# Designing a minibinder against a Bacillota phosphoesterase

The target was a phosphoesterase from Bacillota: MSAEIIIASDSHGRSDVLHQLQKAYPEADLFLHCGDLEDSPTKFPGWVFVRGNNDWEPDMPEDRVLKIMNHKIYVCHSHRLPYRDKDKALAVRALENGCDIAIYGHTHVSKIERVNGVLEINPGSLLFPRDGNPPSYARLIFHDDGQTEAEIIFEPDWPFQESREDKKKNRGWNWFW

The starting minibinder was: MDDEFEIALRAVLREVTDPEEKRERLEAALRAYSARHEIPVSLFKMADRLLQAAEAEVERARQ

A model of the two together, with the target as the first chain:
Amino acid sequence: MSAEIIIASDSHGRSDVLHQLQKAYPEADLFLHCGDLEDSPTKFPGWVFVRGNNDWEPDMPEDRVLKIMNHKIYVCHSHRLPYRDKDKALAVRALENGCDIAIYGHTHVSKIERVNGVLEINPGSLLFPRDGNPPSYARLIFHDDGQTEAEIIFEPDWPFQESREDKKKNRGWNWFW
Amino acid sequence: MDDEFEIALRAVLREVTDPEEKRERLEAALRAYSARHEIPVSLFKMADRLLQAAEAEVERARQ
């Protein structure tokens, strides 16, 4: 039996996408948000959150550990890790917690890489990527044969369309300058 | 500790008959469980599916 985690981050108030992801992946085992939600997490009870640097709601933990199949996953926003060598600092945090996978956000740059034996995943930003790519989320899949697959899904390939009302709200935010 | 969470969920299902109250109790339980530092994903998934079922029950009652 395979298992799947849908991973999003840095949505900065573009919160309706979280509902659309739940509808698109009805068989997912978990929906994970890596911080900077800038909305009430109580609106999204099927999601698991960590606190980002712009989150104000109480009861969002700074980090957490997920246990799935034979894997342990360390999750944090990473805003408290150094900018330089963030990947190595994150791997240390994961190993200290007995984790073979680490998932983070904050940078708005999607990335999948292996650092010191830890699989590190940043899903990018649901709103404002900083690397020229479209908005994105990630899929993490644990196959029955023991293989782990991770994939970044960019907005042109999203399995849903934003409603007209949501596009107006998000466009206003993006063009407020 | 996970047995406590599972027992609480089963008590809601057994004891609560009003669809709105069931949804509210399941949602509160899921939120409390999601605040834990360490989360067994299988138990979280079970709780979330129970909440989804309760939400559907509430929607059917409104129609």

Every structure and every shift in binding here came from prediction, not measurement.

## The third helix and the strand

The first mutant changed D to Y at position 48, in the binder's third helix, where aspartate only grazed target G46. Predicted binding improved, and this became the baseline. Tyrosine lay against target P45 and G46 and hydrogen-bonded to target Q22. Its ring probably covered surface that the short acid could not reach.

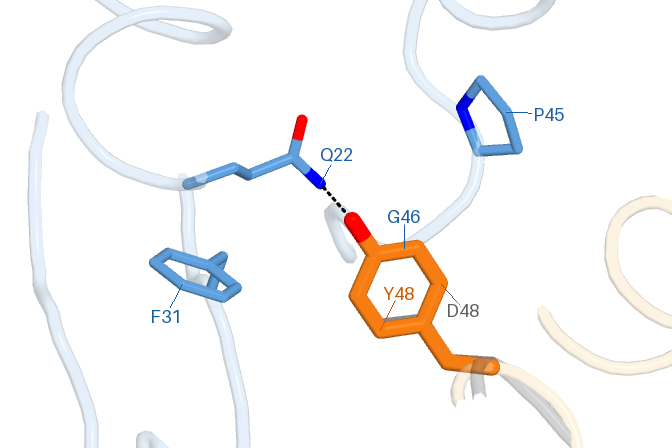
D to Y at position 48, with the old side chain gray, the new one orange, and target Q22, F31, P45 and G46 blue. These views use one predicted model apiece and draw its polar contacts as dashes; some don't hold up in repeat predictions, and the text doesn't count them.

Next came A to L at position 35, I to W at 39 and Y to L at 48. Alanine had brushed target P61 and R64, isoleucine had paired its backbone with target V65 and K67, and tyrosine had made the contacts we just met. The mutant ranked far worse. No reliable placement emerged, so we had no contacts to interpret, though tryptophan may have been too bulky for the paired strand.

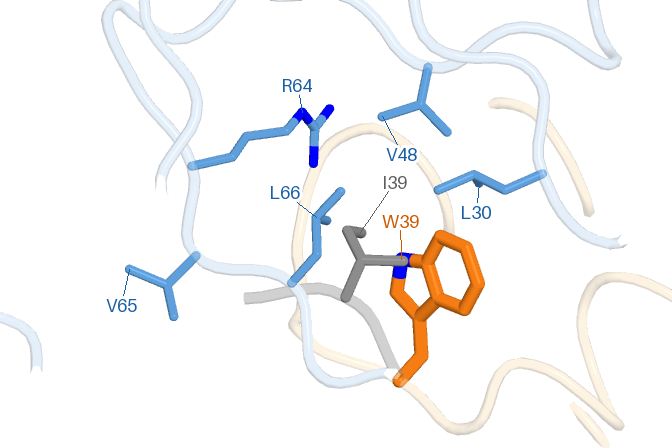
I to W at position 39, with target L30, V48, R64, V65 and L66.

Another mutant combined S to R at position 34 with F to L at 44. Serine had made a backbone hydrogen bond to target R64, while phenylalanine had rested on target L30, G46 and V48. Predicted binding was sharply reduced. Arginine added contacts with target P45 and V48, but leucine kept only V48 of the ring's partners. Losing the ring was a plausible cause, although neither mutation was isolated.

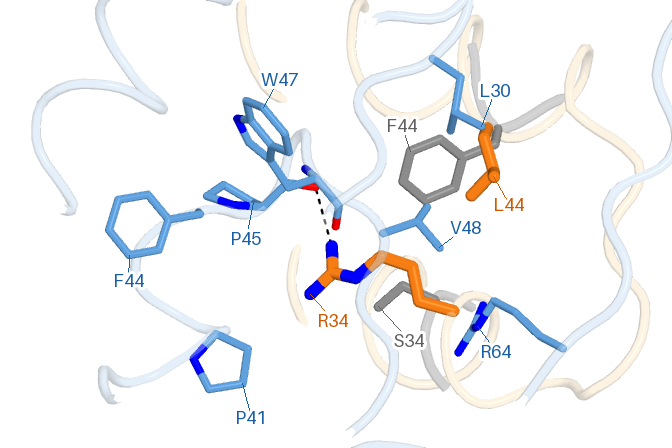
S to R at position 34 and F to L at 44, with target residues including L30, P45, V48 and R64.

What about S to Q at position 34, R to A at 36 and K to R at 45? The first two residues had backbone hydrogen bonds to target R64, and lysine had a salt bridge to target D29. Predicted binding was essentially unchanged, so the baseline stayed. Both backbone bonds survived, glutamine bonded to the backbone of target W47, and the new arginine bridged target E27 and D29. Packing lost elsewhere, on target T42, P45 and K67, may have offset those gains.

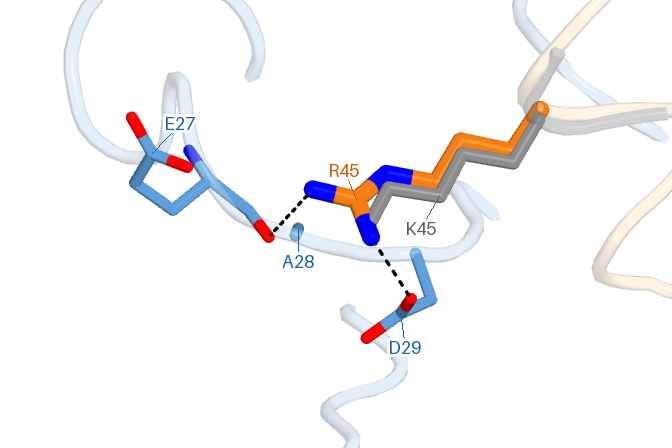
K to R at position 45, beside target E27, A28 and D29.

Then came E to P at position 38 with K to Q at 45. Glutamate had lain against target V65 and formed a salt bridge with target K67, as lysine had with target D29. This pair ranked much worse. Glutamine bonded to the backbone of target A28, but both salt bridges vanished, and binder H37 lost its bonds to target D63 and V65. Proline, which constrains the backbone, may have distorted the start of the strand.

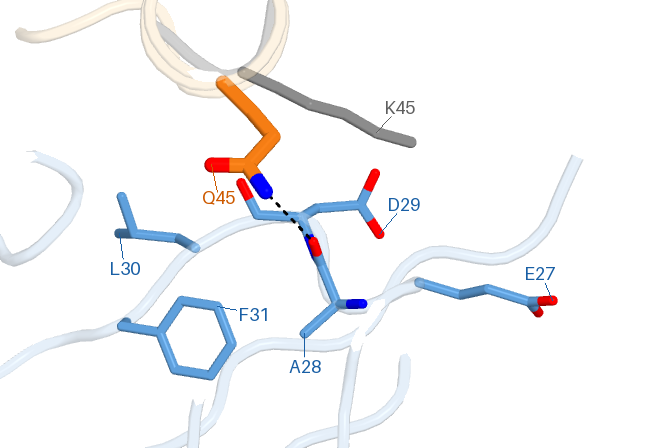
K to Q at position 45, with target E27, A28, D29, L30 and F31.

The following mutant carried F to Y at position 44 and R to D at 49. The ring had sat on target L30, G46 and V48, and arginine had bonded to the backbone of target P26 and A28. The ranking hardly moved, and neither mutation was kept. Tyrosine preserved the packing and added a bond to the backbone of target W47. Aspartate found no lasting partner, and binder K45 lost its salt bridge, so gains and losses perhaps cancelled.

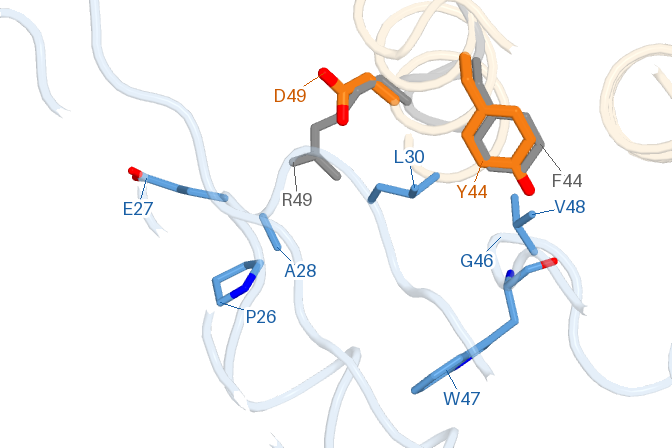
F to Y at position 44 and R to D at 49, with target residues including P26, A28, L30, W47 and V48.

## The second helix and the adjoining loop

In the binder's second helix, E to L at position 27 came with R to L at 31. These charged residues had leaned on target P45 and T42, respectively. The mutant ranked better and became the baseline. The leucines kept those contacts, and binder L31 also reached target P45, though binder E38 lost its salt bridge. Nonpolar side chains probably suited the proline ring and threonine methyl better, since covering a charge costs it favorable contact with water.

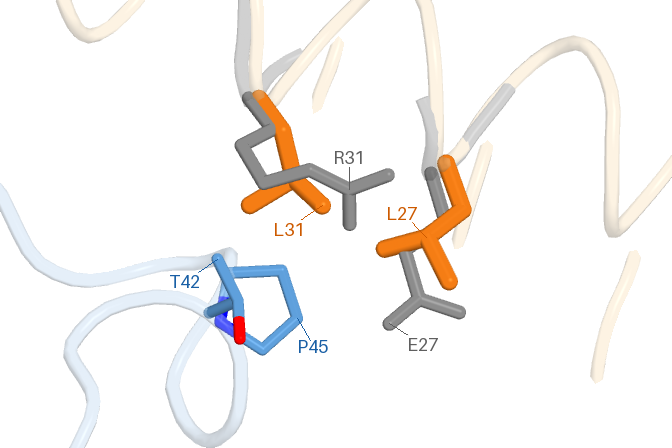
E to L at position 27 and R to L at 31, with target T42 and P45.

On that background came H to P at position 37, E to T at 38 and S to P at 42. Histidine had touched target D63 and R64, hydrogen-bonding to D63 and the V65 backbone. Glutamate had rested on target V65 and K67, and serine had no regular partner. Predicted binding stayed level, and the baseline stood. Binder P37 retained just the backbone bond, T38 kept the packing, and P42 skimmed target K67. Backbone pairing seemed to matter more here than the histidine ring.

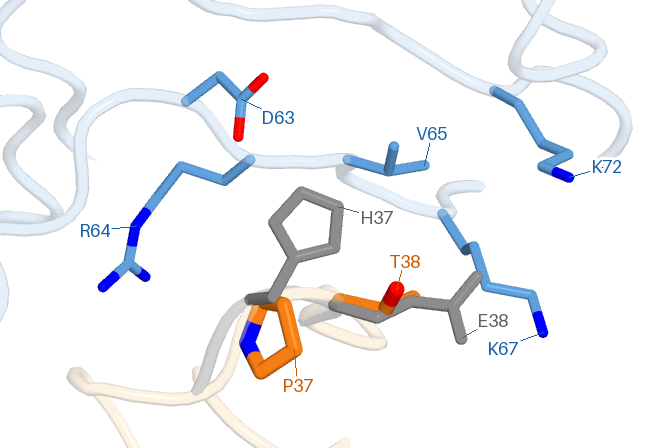
H to P at position 37 and E to T at 38, with target D63, R64, V65, K67 and K72.

A single mutation followed, S to A at position 34, where serine had its backbone bond to target R64. It greatly reduced predicted binding. The binder settled in a different orientation, leaving alanine without a consistent contact. Why removing a hydroxyl did this was unclear, because alanine offers the same backbone.

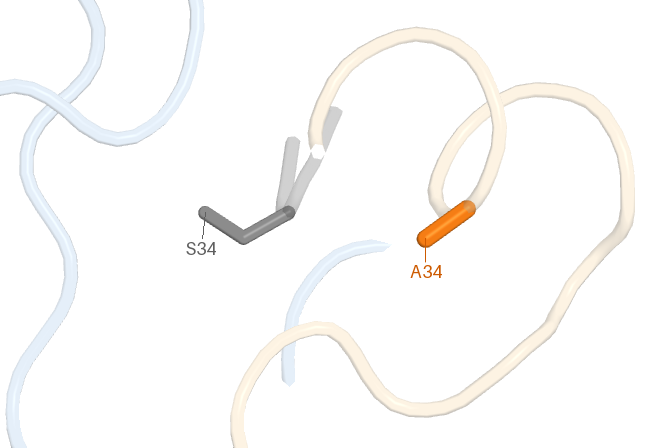
S to A at position 34, with the old binder laid onto the new pose and no target residue close enough to draw.

H to P at position 37 then returned, with F to M at 44. Histidine had engaged target D63, R64 and V65, and phenylalanine had covered target L30, G46 and V48. The combination ranked worse. Proline again held the backbone bond, while methionine reached only target L30, and binder R49 lost its bond to target P26. As proline had been tolerated before, suspicion fell on replacing a broad ring with a flexible chain.

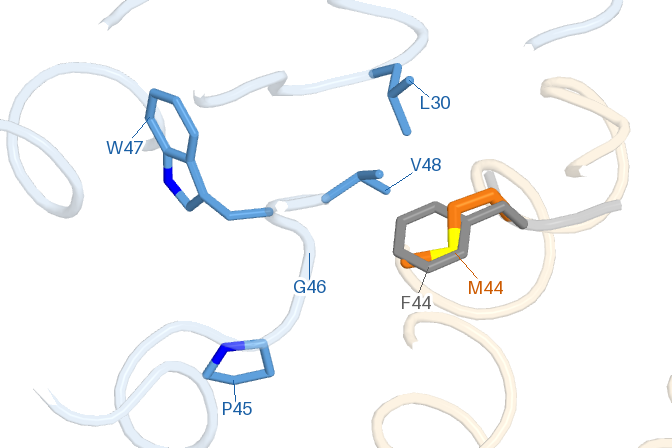
F to M at position 44, with target L30, P45, G46, W47 and V48.

## The strand and its neighbors

The next mutant paired K to R at position 22 with P to N at 40. Lysine had no persistent contact with the target, and proline only brushed target K67. Predicted binding improved, and both mutations entered the baseline. Yet arginine also lacked a partner, and asparagine made the same glancing contact. The contacts did not explain this gain.

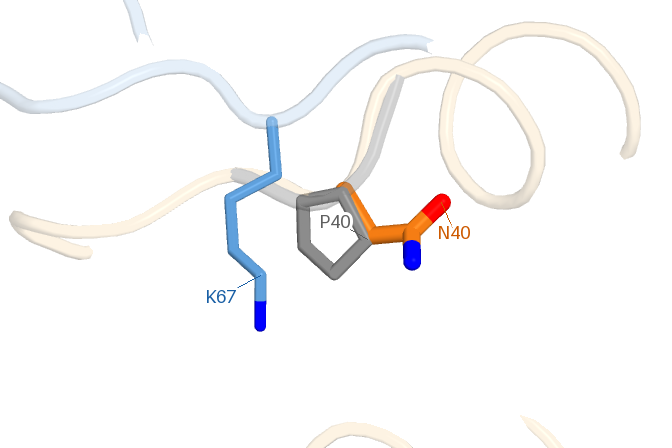
P to N at position 40, beside target K67.

R to Q at position 36 arrived with I to V at 39. Arginine had a backbone bond to target R64, and isoleucine had paired with target V65 and K67 while touching L66. Predicted binding was about the same, and the mutant was set aside. All those contacts persisted, and binder D2 gained a salt bridge to target K67. Valine, branched like isoleucine and comfortable in strands, apparently did the same job.

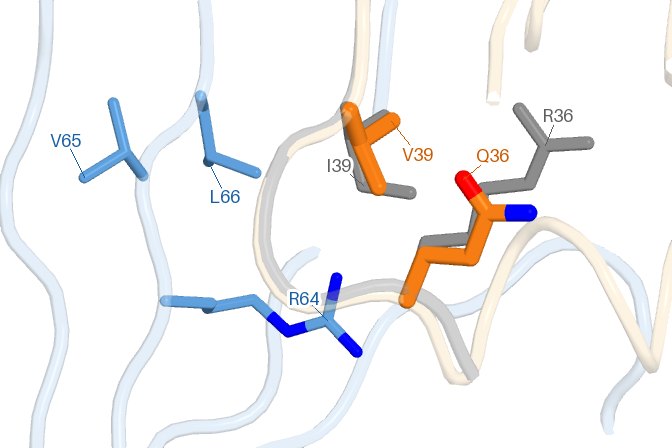
R to Q at position 36 and I to V at 39, with target R64, V65 and L66.

Then we had N to Q at position 40 and R to L at 49. Asparagine had grazed target K67, and arginine had bonded to the backbone of target P26. The mutant ranked alongside the baseline without replacing it. Glutamine behaved like asparagine, while leucine made no lasting contact, suggesting that the arginine's bond contributed little.

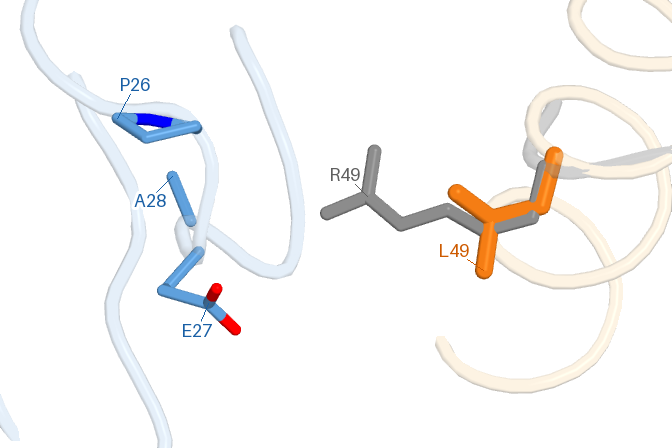
R to L at position 49, near target P26, E27 and A28.

## The loop and its flanking helices

A triple mutant brought L to K at position 31, H to T at 37 and Y to S at 48. On the target, leucine had covered T42 and P45, histidine had met D63, R64 and V65, and tyrosine had reached Q22, P45 and G46. Predicted binding was reduced. Lysine found no stable partner, threonine kept only the backbone bond, and serine scarcely reached target G46. Uncovering the patch around target P45 was a likely cost, though no single mutation could be blamed.

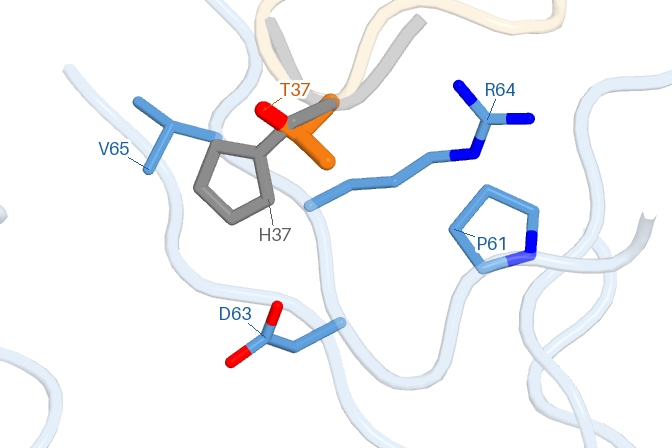
H to T at position 37, with target P61, D63, R64 and V65.

S to I at position 34 came next, with E to Y at 38. Serine had its backbone bond to target R64, and glutamate lay across target V65 and K67. This mutant ranked worse. Both new residues kept those contacts, but binder L27 came away from target P45. The added bulk may have nudged the second helix.

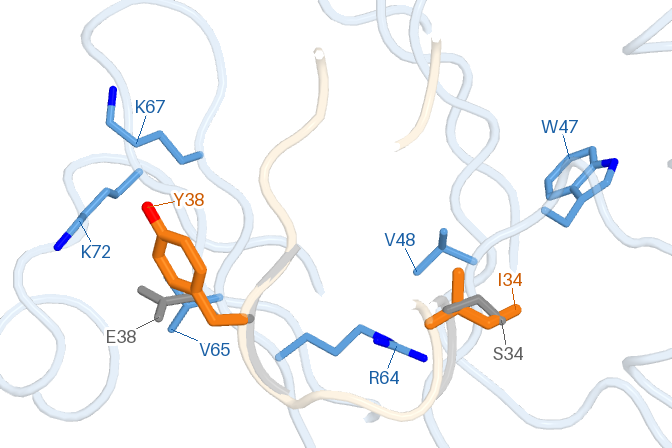
S to I at position 34 and E to Y at 38, with target W47, V48, R64, V65, K67 and K72.

What would H to P at position 37 do alone, given histidine's contacts with target D63, R64 and V65? It left predicted binding effectively unchanged and was not adopted. Proline preserved the backbone bond to target V65, and binder I39 gained contact with target V48. Proline can still accept a hydrogen bond through its carbonyl, which was apparently enough here.

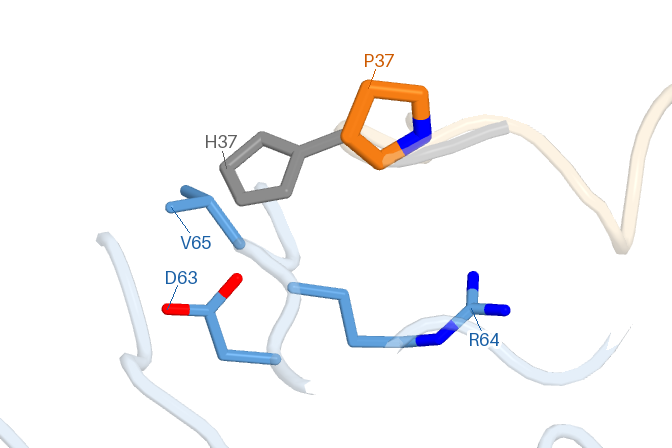
H to P at position 37, with target D63, R64 and V65.

Another mutant joined S to A at position 34, E to T at 38 and A to G at 47. Serine had bonded to target R64, glutamate had touched target V65 and K67, and binder A47 had no regular contact. Predicted binding improved, making this the baseline. The replacements kept the same contacts, and glycine added none, so the gain had no visible cause. Notably, the alanine that had accompanied a changed orientation when tried alone now kept its backbone bond. Its effect seemed to depend on the surrounding sequence.

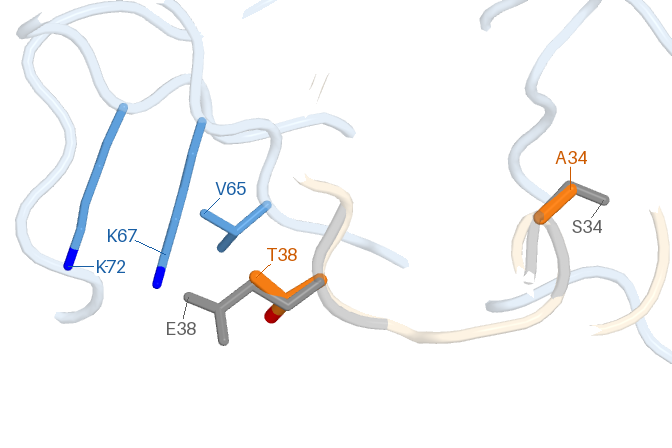
S to A at position 34 and E to T at 38, with target V65, K67 and K72.

A to T at position 35 then came with Y to D at 48. Alanine had skimmed target D59, P61 and R64, while tyrosine had bonded to target Q22 and covered P45 and G46. The ranking was about the same, and the baseline stayed. Threonine made the same light contacts, and aspartate only grazed target G46. Tyrosine's earlier advantage may have mattered less in this background, or threonine may have compensated in a way the contacts did not reveal.

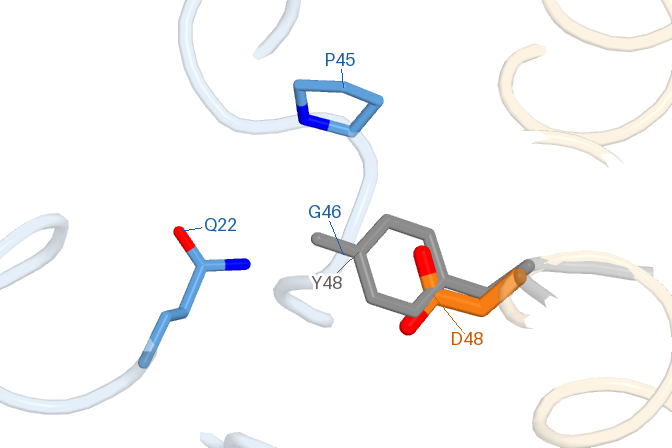
Y to D at position 48, with target Q22, P45 and G46.

## The whole interface

The best design ranked far better than the start, with a confidently predicted interface. It carried the new binder residues R22, L27, L31, A34, T38, N40, G47 and Y48.

Its sequence was: MDDEFEIALRAVLREVTDPEERRERLLAALLAYAARHTINVSLFKMGYRLLQAAEAEVERARQ

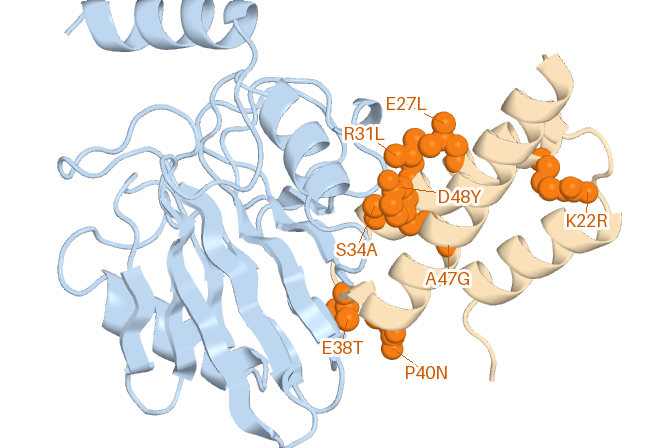
The final complex, with the target pale blue, the binder pale orange, and side chains that differ from the start as orange spheres.

So what did this target want? The predictions favored backbone pairing from binder positions 37, 39 and 41 to target V65 and K67, with further backbone bonds from 34 and 36 to target R64. Side chains at 36 and 37 could vary. Position 38 accepted glutamate or threonine, and 39 accepted isoleucine or valine. Binder V41, against target D29, L30, K67 and I68, was never varied.

Beside that strand, the predictions favored an aromatic ring at binder position 44, over target L30, G46 and V48, and leucines at binder positions 27 and 31, over target P45 and T42. Tyrosine at 48 helped early, though it later appeared dispensable. Lysine or arginine at 45 complemented target D29, while arginine at 49 seemed optional.

The predictions argued against leucine or methionine at 44, tryptophan at 39, proline at 38, and stripping the packing from 31 and 48 together, although each of these warnings came from combined mutations. They also called for care at position 34, where the same small mutation appeared in both a much worse design and the best one.